The starting design is an 84-residue, four-helix minibinder that lies against a mostly helical face of a GrpB family protein from Liquorilactobacillus ghanensis.

Starting design: SKDEEKELISLLIELLEDVHKVSKKIKSLQKMAKLNKEMIKLLKKMKNDEATQEDGEEYMKTFSEYKKLVNSDPEAKKVLESVQ

Target sequence: MMKVNLNFSVIICMSVLFFSEALKKHIFLRNYLSAHEIERREYCKIKSKGAKLYPDNISKYIEYKSGFIDEIYKNM

Computed backbone of the complex, before any changes:
Amino acid sequence: MMKVNLNFSVIICMSVLFFSEALKKHIFLRNYLSAHEIERREYCKIKSKGAKLYPDNISKYIEYKSGFIDEIYKNM
Amino acid sequence: SKDEEKELISLLIELLEDVHKVSKKIKSLQKMAKLNKEMIKLLKKMKNDEATQEDGEEYMKTFSEYKKLVNSDPEAKKVLESVQ
Repeated sequence: MMKVNLNFSVIICMSVLFFSEALKKHIFLRNYLSAHEIERREYCKIKSKGAKLYPDNISKYIEYKSGFIDEIYKNM
Repeated sequence: SKDEEKELISLLIELLEDVHKVSKKIKSLQKMAKLNKEMIKLLKKMKNDEATQEDGEEYMKTFSEYKKLVNSDPEAKKVLESVQ
């Protein structure tokens, strides 16, 4: 196997590119909920209730949260 | 800049930790959870300036496997896109 000298900056850049859409949503949501206390508290309740309703079904858990989250993403 | 790079590493770690919390709960996604955990470990070493060339090579191998998994497994892709 040929040894390759890897630049950590390149490794990070490649990772950010692959994860770019997920990172954009993560950063936006984190910042939005930090600035909007009422929505932050409501989202915490929605996550808690969704986890109790769908402990073994990730698709339904995600769908349950999507109505609230999609409204927040309209502010992007 | 080195500070900007470390901030990007921190954001990647935050995202992957959220993905790990979800994927570890799903029996069919245990490979995704293992790859999440390994990438988080190696990113933390990079953030702390403790990563070796071998750590970087292992990260790229793990990352390649991760990309293949996300691109071929719809449930893995869904978790990554909807982890928020």

The binder's first helix lays L12, L15 and L16 around target F19, while binder E14 pairs with target R30. From the third helix, F63 rests on target M14, S15, F18 and F19. The fourth helix and the tail reach target A22, K25, I58 and I62. Every structure and change in binding described here comes from prediction, not measurement. Each mutant is compared with the parent sequence, meaning the best design so far, and its edits carry forward only if it improves on that design.

Q: What does L8→A + E57→K + E81→M do to the starting design?

A: Predicted binding is about the same, so the parent sequence stays. In the fourth helix, E81 only grazed target K25, whereas methionine settles on target E21 and A22. Meanwhile, alanine at binder position 8 gives up most of leucine's contact with target V16, and K57 touches target L6 as the glutamate did. A gain and a loss may be cancelling.

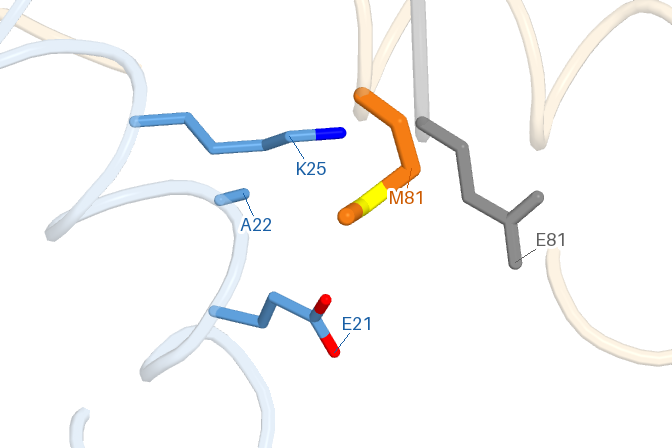
E81→M beside target E21, A22 and K25, with the old side chain gray, the new one orange and target residues blue. In every panel, a dashed line is a polar contact in that particular model; the text goes by what most predictions agree on, which may be fewer bonds.

Q: How does E4→Q + V22→L + E81→M + S82→N fare?

A: This mutant is predicted to bind better and becomes the parent sequence. Binder M81 again covers target E21 and A22, and its backbone now hydrogen-bonds to target K25. Replacing an acid beside a target glutamate with a nonpolar chain plausibly helps, although the same edit brought no net gain with different partners. Binder L22 and N82 keep their predecessors' contacts with target I58 and I62, and position 4 makes no lasting contact.

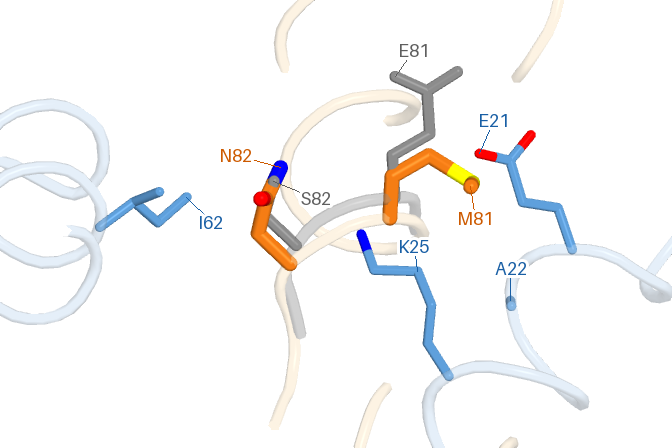
E81→M and S82→N with target E21, A22, K25 and I62.

Q: What follows from L8→A + K78→L + V83→P?

A: It is predicted to bind better, and all three edits carry forward. In the tail, V83 merely brushed target K65, but proline nestles against target K25, H26, L29 and Y73, with a backbone hydrogen bond to target Y43. Its rigid ring may help set the tail's path. Binder L78 rests on target S59 in place of lysine's hydrogen bond, and A8 again loosens the contact with target V16. No edit can be credited alone.

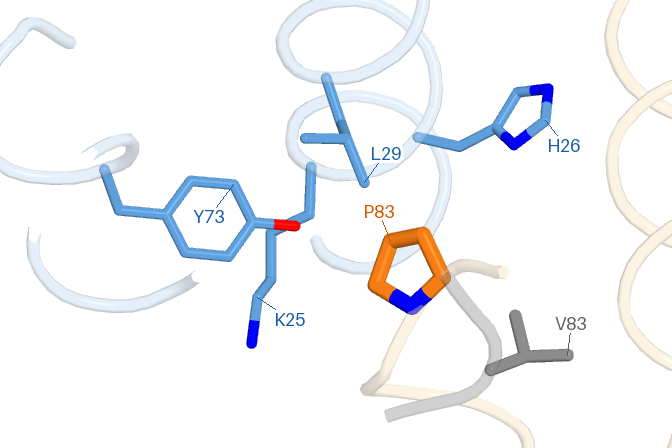
V83→P among target K25, H26, L29 and Y73.

Q: How does G56→A + E75→K + M81→E + P83→I compare?

A: The mutant is predicted to bind worse and is dropped. Restoring glutamate at binder position 81 removes the packing against target E21 and A22, and I83 retains only a light touch on target H26. These losses probably outweigh the firmer contact of A56, in the third helix, with target F8. Binder position 75 stays on target I58 despite its reversed charge.

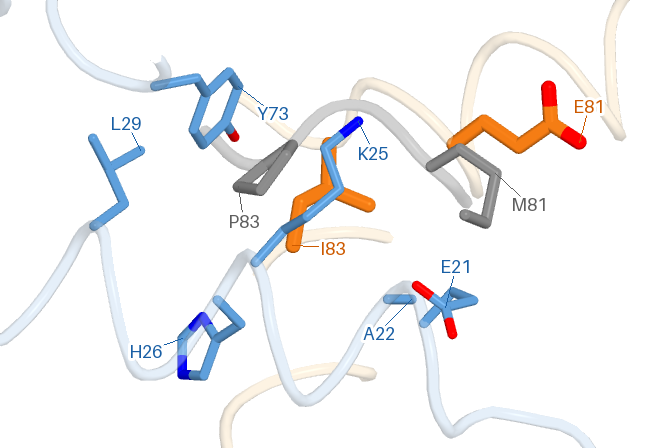
P83→I and M81→E with target E21, A22, K25, H26, L29 and Y73.

Q: What is the effect of L22→I + A51→E + P83→A?

A: Little changes in predicted binding, and the parent sequence stands. Binder I22 keeps target I58 but lets go of Y61, and A83 loses the proline's packing. In a binder loop, E51 adds a salt bridge to target K3. That may compensate, or the proline's contacts may matter less than they appear to.

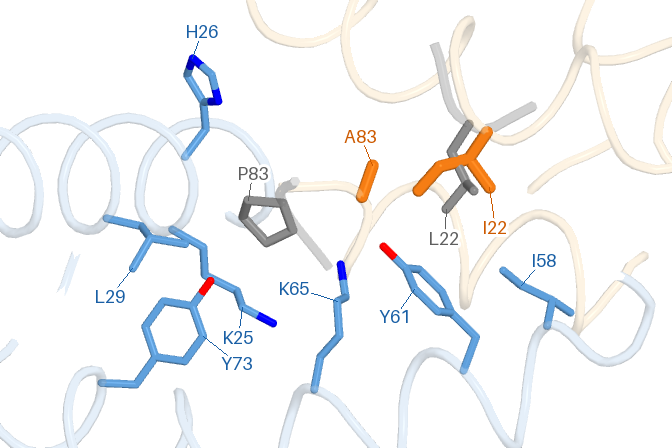
P83→A and L22→I with target K25, H26, L29, I58, Y61, K65 and Y73.

Q: What happens with D18→S + I26→A + K47→R?

A: The result is predicted to bind better and takes over as the parent sequence. The edited residues do little to explain why: binder S18 touches target H26 less than aspartate did, A26 still meets target I58, and R47 has no stable partner on the target. Elsewhere, binder L22 and L78 gain target I62 and binder N82 hydrogen-bonds to target K25, while P83 sheds much of its packing. The smaller side chains may let the binder settle differently.

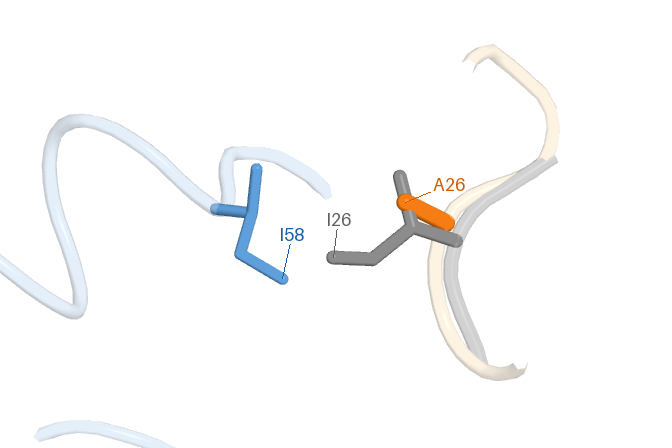
I26→A next to target I58.

Q: How does the binder respond to E5→Q + L12→S + E14→Y + E57→Y?

A: It is predicted to bind worse. In the first helix, L12 covered target S15, V16 and F19, a largely nonpolar patch that small, polar serine hardly reaches. Binder Y14 still lies on target H26 and R30 but lacks glutamate's hydrogen bond and salt bridge. Either loss could be responsible. Binder Q5 preserves the hydrogen bond to target S9, and position 57 remains peripheral.

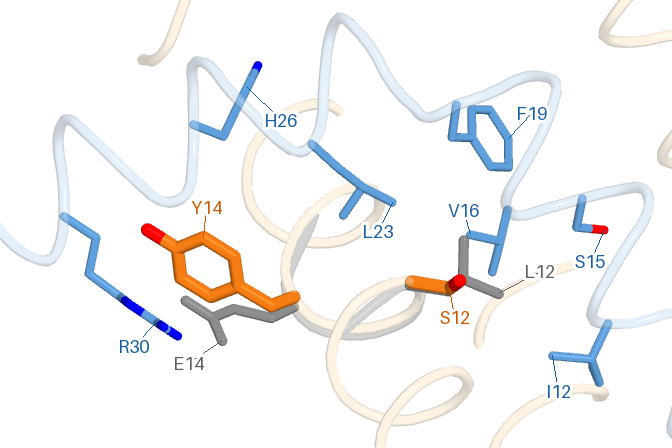
E14→Y and L12→S with target I12, S15, V16, F19, L23, H26 and R30.

Q: What comes of L15→I + S18→Q + V79→W?

A: This combination is predicted to bind far worse. Isoleucine branches closer to the backbone than leucine, and at binder position 15 it no longer reaches target F19. Binder W79 spreads over target I58, Y61 and I62 while binder L22 loses I58 and I62, suggesting that the large ring displaces its neighbour. Binder Q18 adds contact with target H26, but extra contact need not mean a better fit.

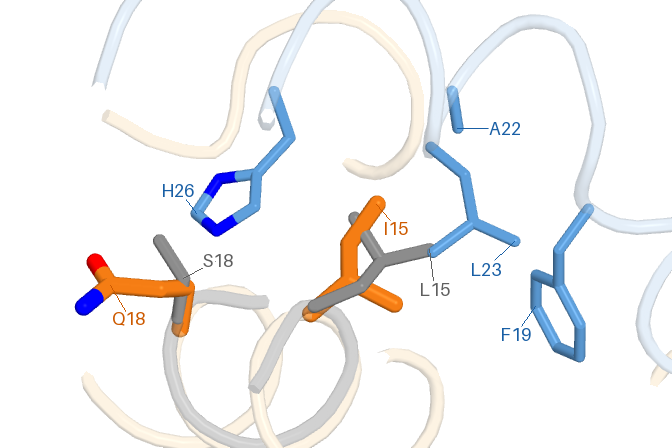
L15→I and S18→Q facing target F19, A22, L23 and H26.

Q: Where does L15→D + L78→M + L80→W stand?

A: It is predicted to bind far worse than the parent sequence. Binder D15 hydrogen-bonds to target H26 but abandons F19 and A22, and a charge in such nonpolar surroundings is likely to be costly. In the fourth helix, W80 keeps target F19 but trades A22 for F18. Binder M78 meets target S59 and I62 just as leucine did, making it a less likely cause.

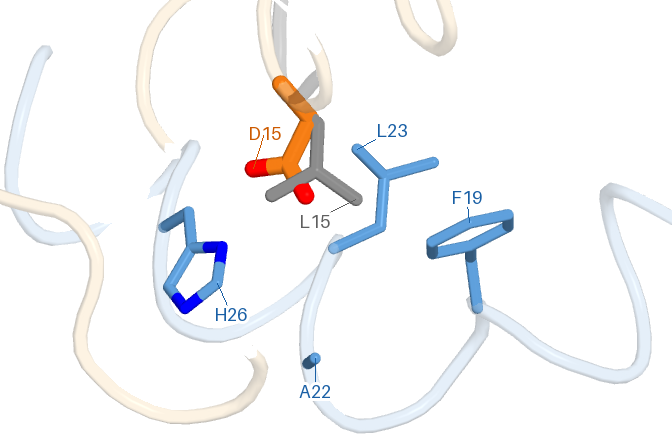
L15→D with target F19, A22, L23 and H26.

Q: What does E5→L + L16→Q + L80→P do?

A: The mutant is predicted to bind far worse, and it cannot be placed reliably on the target, so its contacts are unknown. In the parent sequence, E5 hydrogen-bonds to target S9, and L16 and L80 both touch target F19. A leucine side chain cannot make that bond, glutamine is polar, and proline may disrupt the fourth helix.

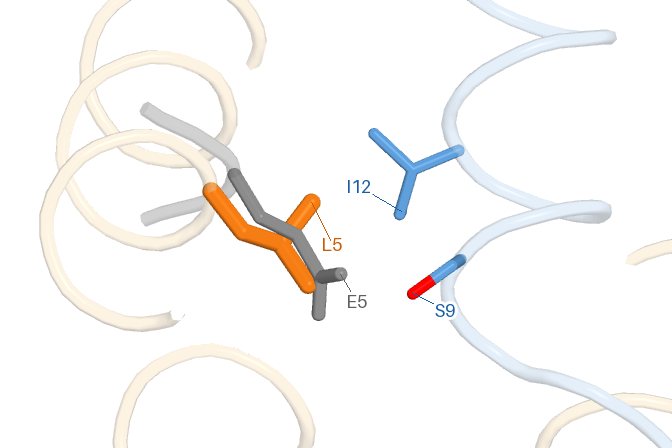
E5→L near target S9 and I12, with the mutant laid onto the pose of the parent sequence.

Q: How does E14→R + S18→A + L78→F turn out?

A: With these edits the binder is predicted to bind worse. Arginine at position 14 puts a positive charge beside target R30, where there was a salt bridge, and forfeits the hydrogen bond to target H26. Repulsion is a reasonable explanation. Binder A18 skims target H26 as serine did, while F78 keeps target S59 and I62 and extends to E63.

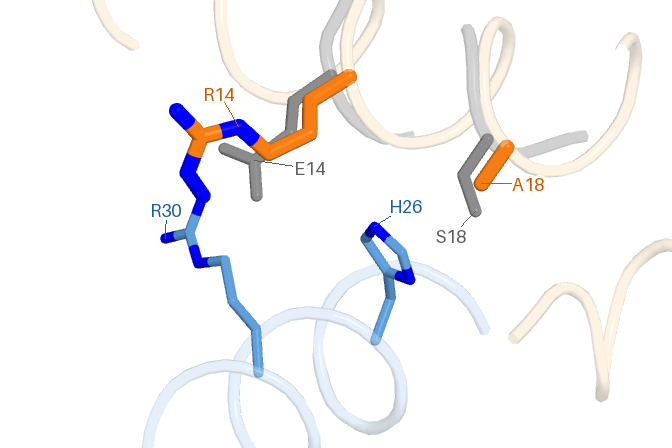
E14→R and S18→A beside target H26 and R30.

Q: What about I9→M + L43→V + E75→D?

A: Predicted binding is essentially unchanged, so the edits are not kept. Each preserves both chemical character and partner: binder M9 lies on target I12, V43 in the second helix just brushes that residue, and D75 stays against target I58. These positions seem to tolerate conservative changes.

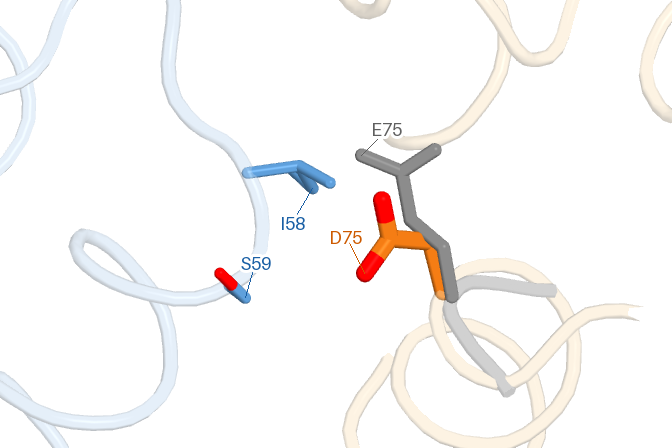
E75→D with target I58 and S59.

Q: What results from L16→Y + L80→F + M81→Y?

A: This mutant is predicted to bind worse. Binder Y16 and F80 both hold on to target F19, yet binder L12, L15 and M39 all lose it. The larger rings may be crowding out the other side chains that surround this phenylalanine. Binder Y81 also gives up methionine's contact with target E21, retaining A22.

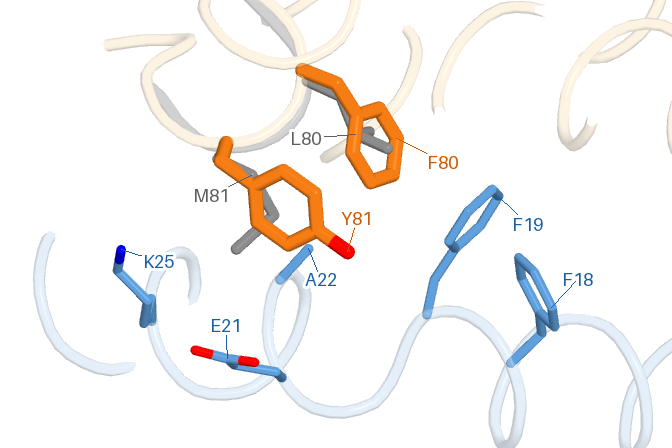
M81→Y and L80→F with target F18, F19, E21, A22 and K25.

Q: How does S18→K + G56→A + N82→S affect the design?

A: It is predicted to bind worse. Binder K18 gains packing against target H26, and A56 against target L6 and F8. However, the shorter S82 misses asparagine's hydrogen bond to target K25, and the backbone bond from binder M81 to that lysine goes too. A looser hold at the start of the tail is one possible cause.

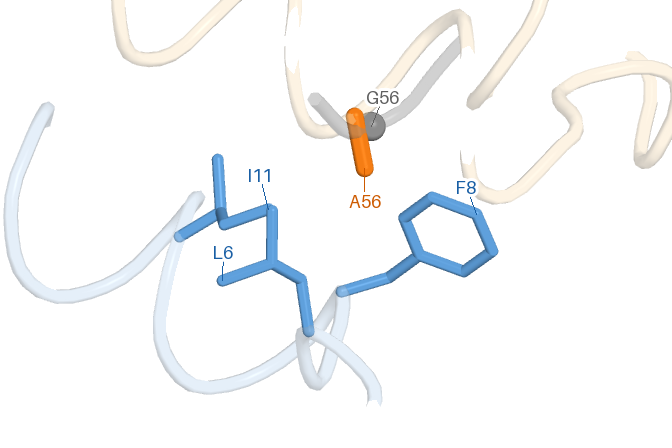
G56→A near target L6, F8 and I11.

Q: What is the outcome of A8→F + L15→V + L16→Y + F63→Y?

A: The mutant is predicted to bind far worse. Binder V15 falls short of target F19 and A22, and although Y16 keeps F19, binder L12 and M39 lose it. Disruption of this cluster is the likeliest reason. Binder Y63 retains its packing and adds a hydrogen bond to the backbone of target M14, and the new phenylalanine at binder position 8 reaches target V16, but neither rescues the mutant.

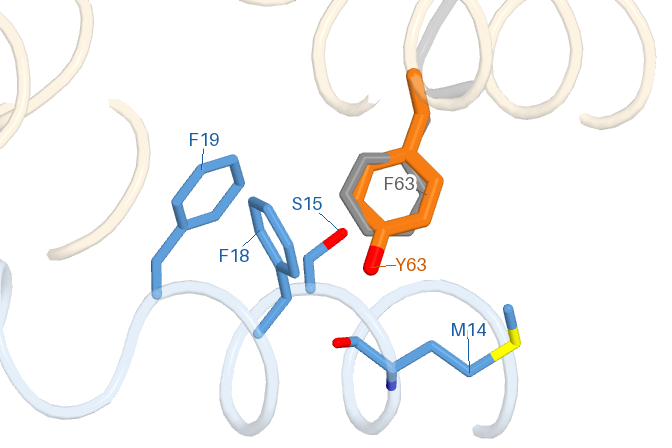
F63→Y against target M14, S15, F18 and F19.

Q: How does L12→I + A51→G + Y59→P compare with the parent sequence?

A: The two are predicted to bind about equally, and the parent sequence stays. Unlike serine, isoleucine at binder position 12 keeps target S15, V16 and F19, and it adds L23. Binder G51 leaves target F8, P59 keeps target I11 without tyrosine's hydrogen bond to S15, and F63 slips off target F19. These losses appear minor or offset, even though proline usually strains a helix.

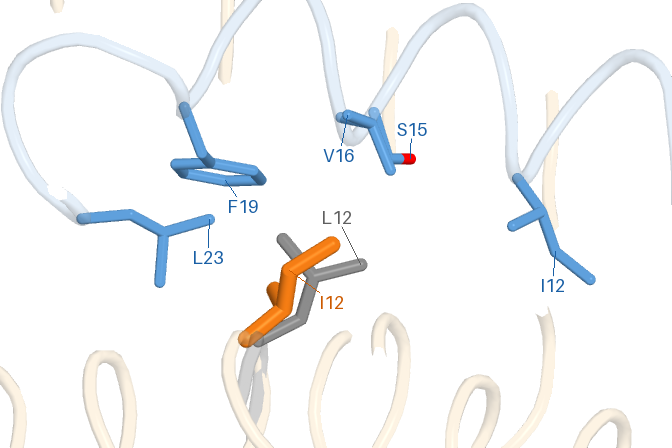
L12→I with target I12, S15, V16, F19 and L23.

Q: What happens with G56→P + K67→R + Q84→L?

A: Predicted binding holds level, and the edits are left behind. Binder P56 meets target F8, and R67 lies on target F18 as lysine did. At the binder's tip, L84 loses glutamine's hydrogen bonds to target H26 but adds packing against R30. Its backbone bonds to target Y43 and K65 persist, which may explain why this side chain can change.

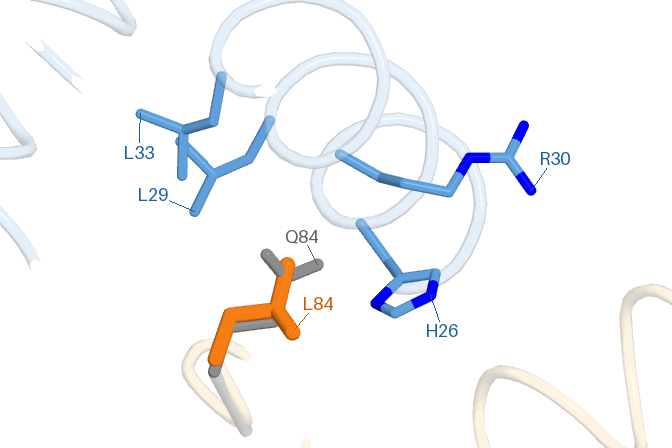
Q84→L beside target H26, L29, R30 and L33.

The best design overall carries E4→Q + L8→A + D18→S + V22→L + I26→A + K47→R + K78→L + E81→M + S82→N + V83→P, and it is predicted to bind far better than the starting design.

Final sequence: SKDQEKEAISLLIELLESVHKLSKKAKSLQKMAKLNKEMIKLLKKMRNDEATQEDGEEYMKTFSEYKKLVNSDPEAKLVLMNPQ

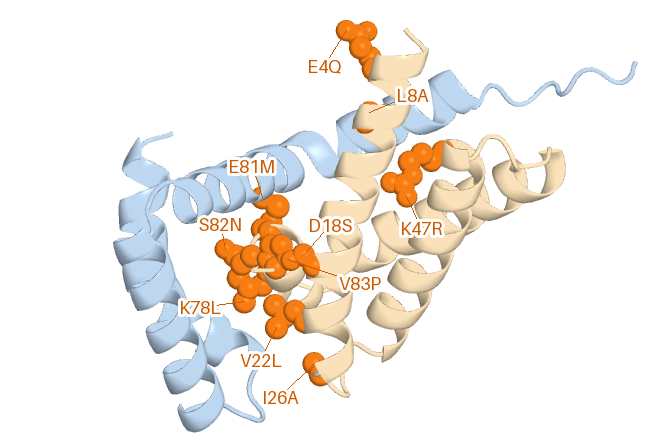
The whole final complex, with the target pale blue, the binder pale orange and the side chains that differ from the start as orange spheres.

Because the edits came in groups, preferences at single positions are inferences. The predictions chiefly favor a close-fitting nonpolar cluster around target F19, with leucine at binder positions 15, 16 and 80, leucine or isoleucine at 12, and M39 and F63 alongside. Next to it, they favor binder E14 to pair with target H26 and R30, M81 over target E21 and A22, and N82 to bond with target K25. Leucines at binder positions 22 and 78 suit the patch around target I58 and I62, while positions 9, 43, 51, 59, 67 and 84 appear more forgiving.

The predictions weigh most clearly against replacing binder L15, since every mutant that does so is expected to bind far worse, even with isoleucine or valine. They also disfavor polar residues in the nonpolar cluster, large rings at binder positions 16 and 79 to 81, proline at 80, and loss or reversal of the negative charge facing target R30.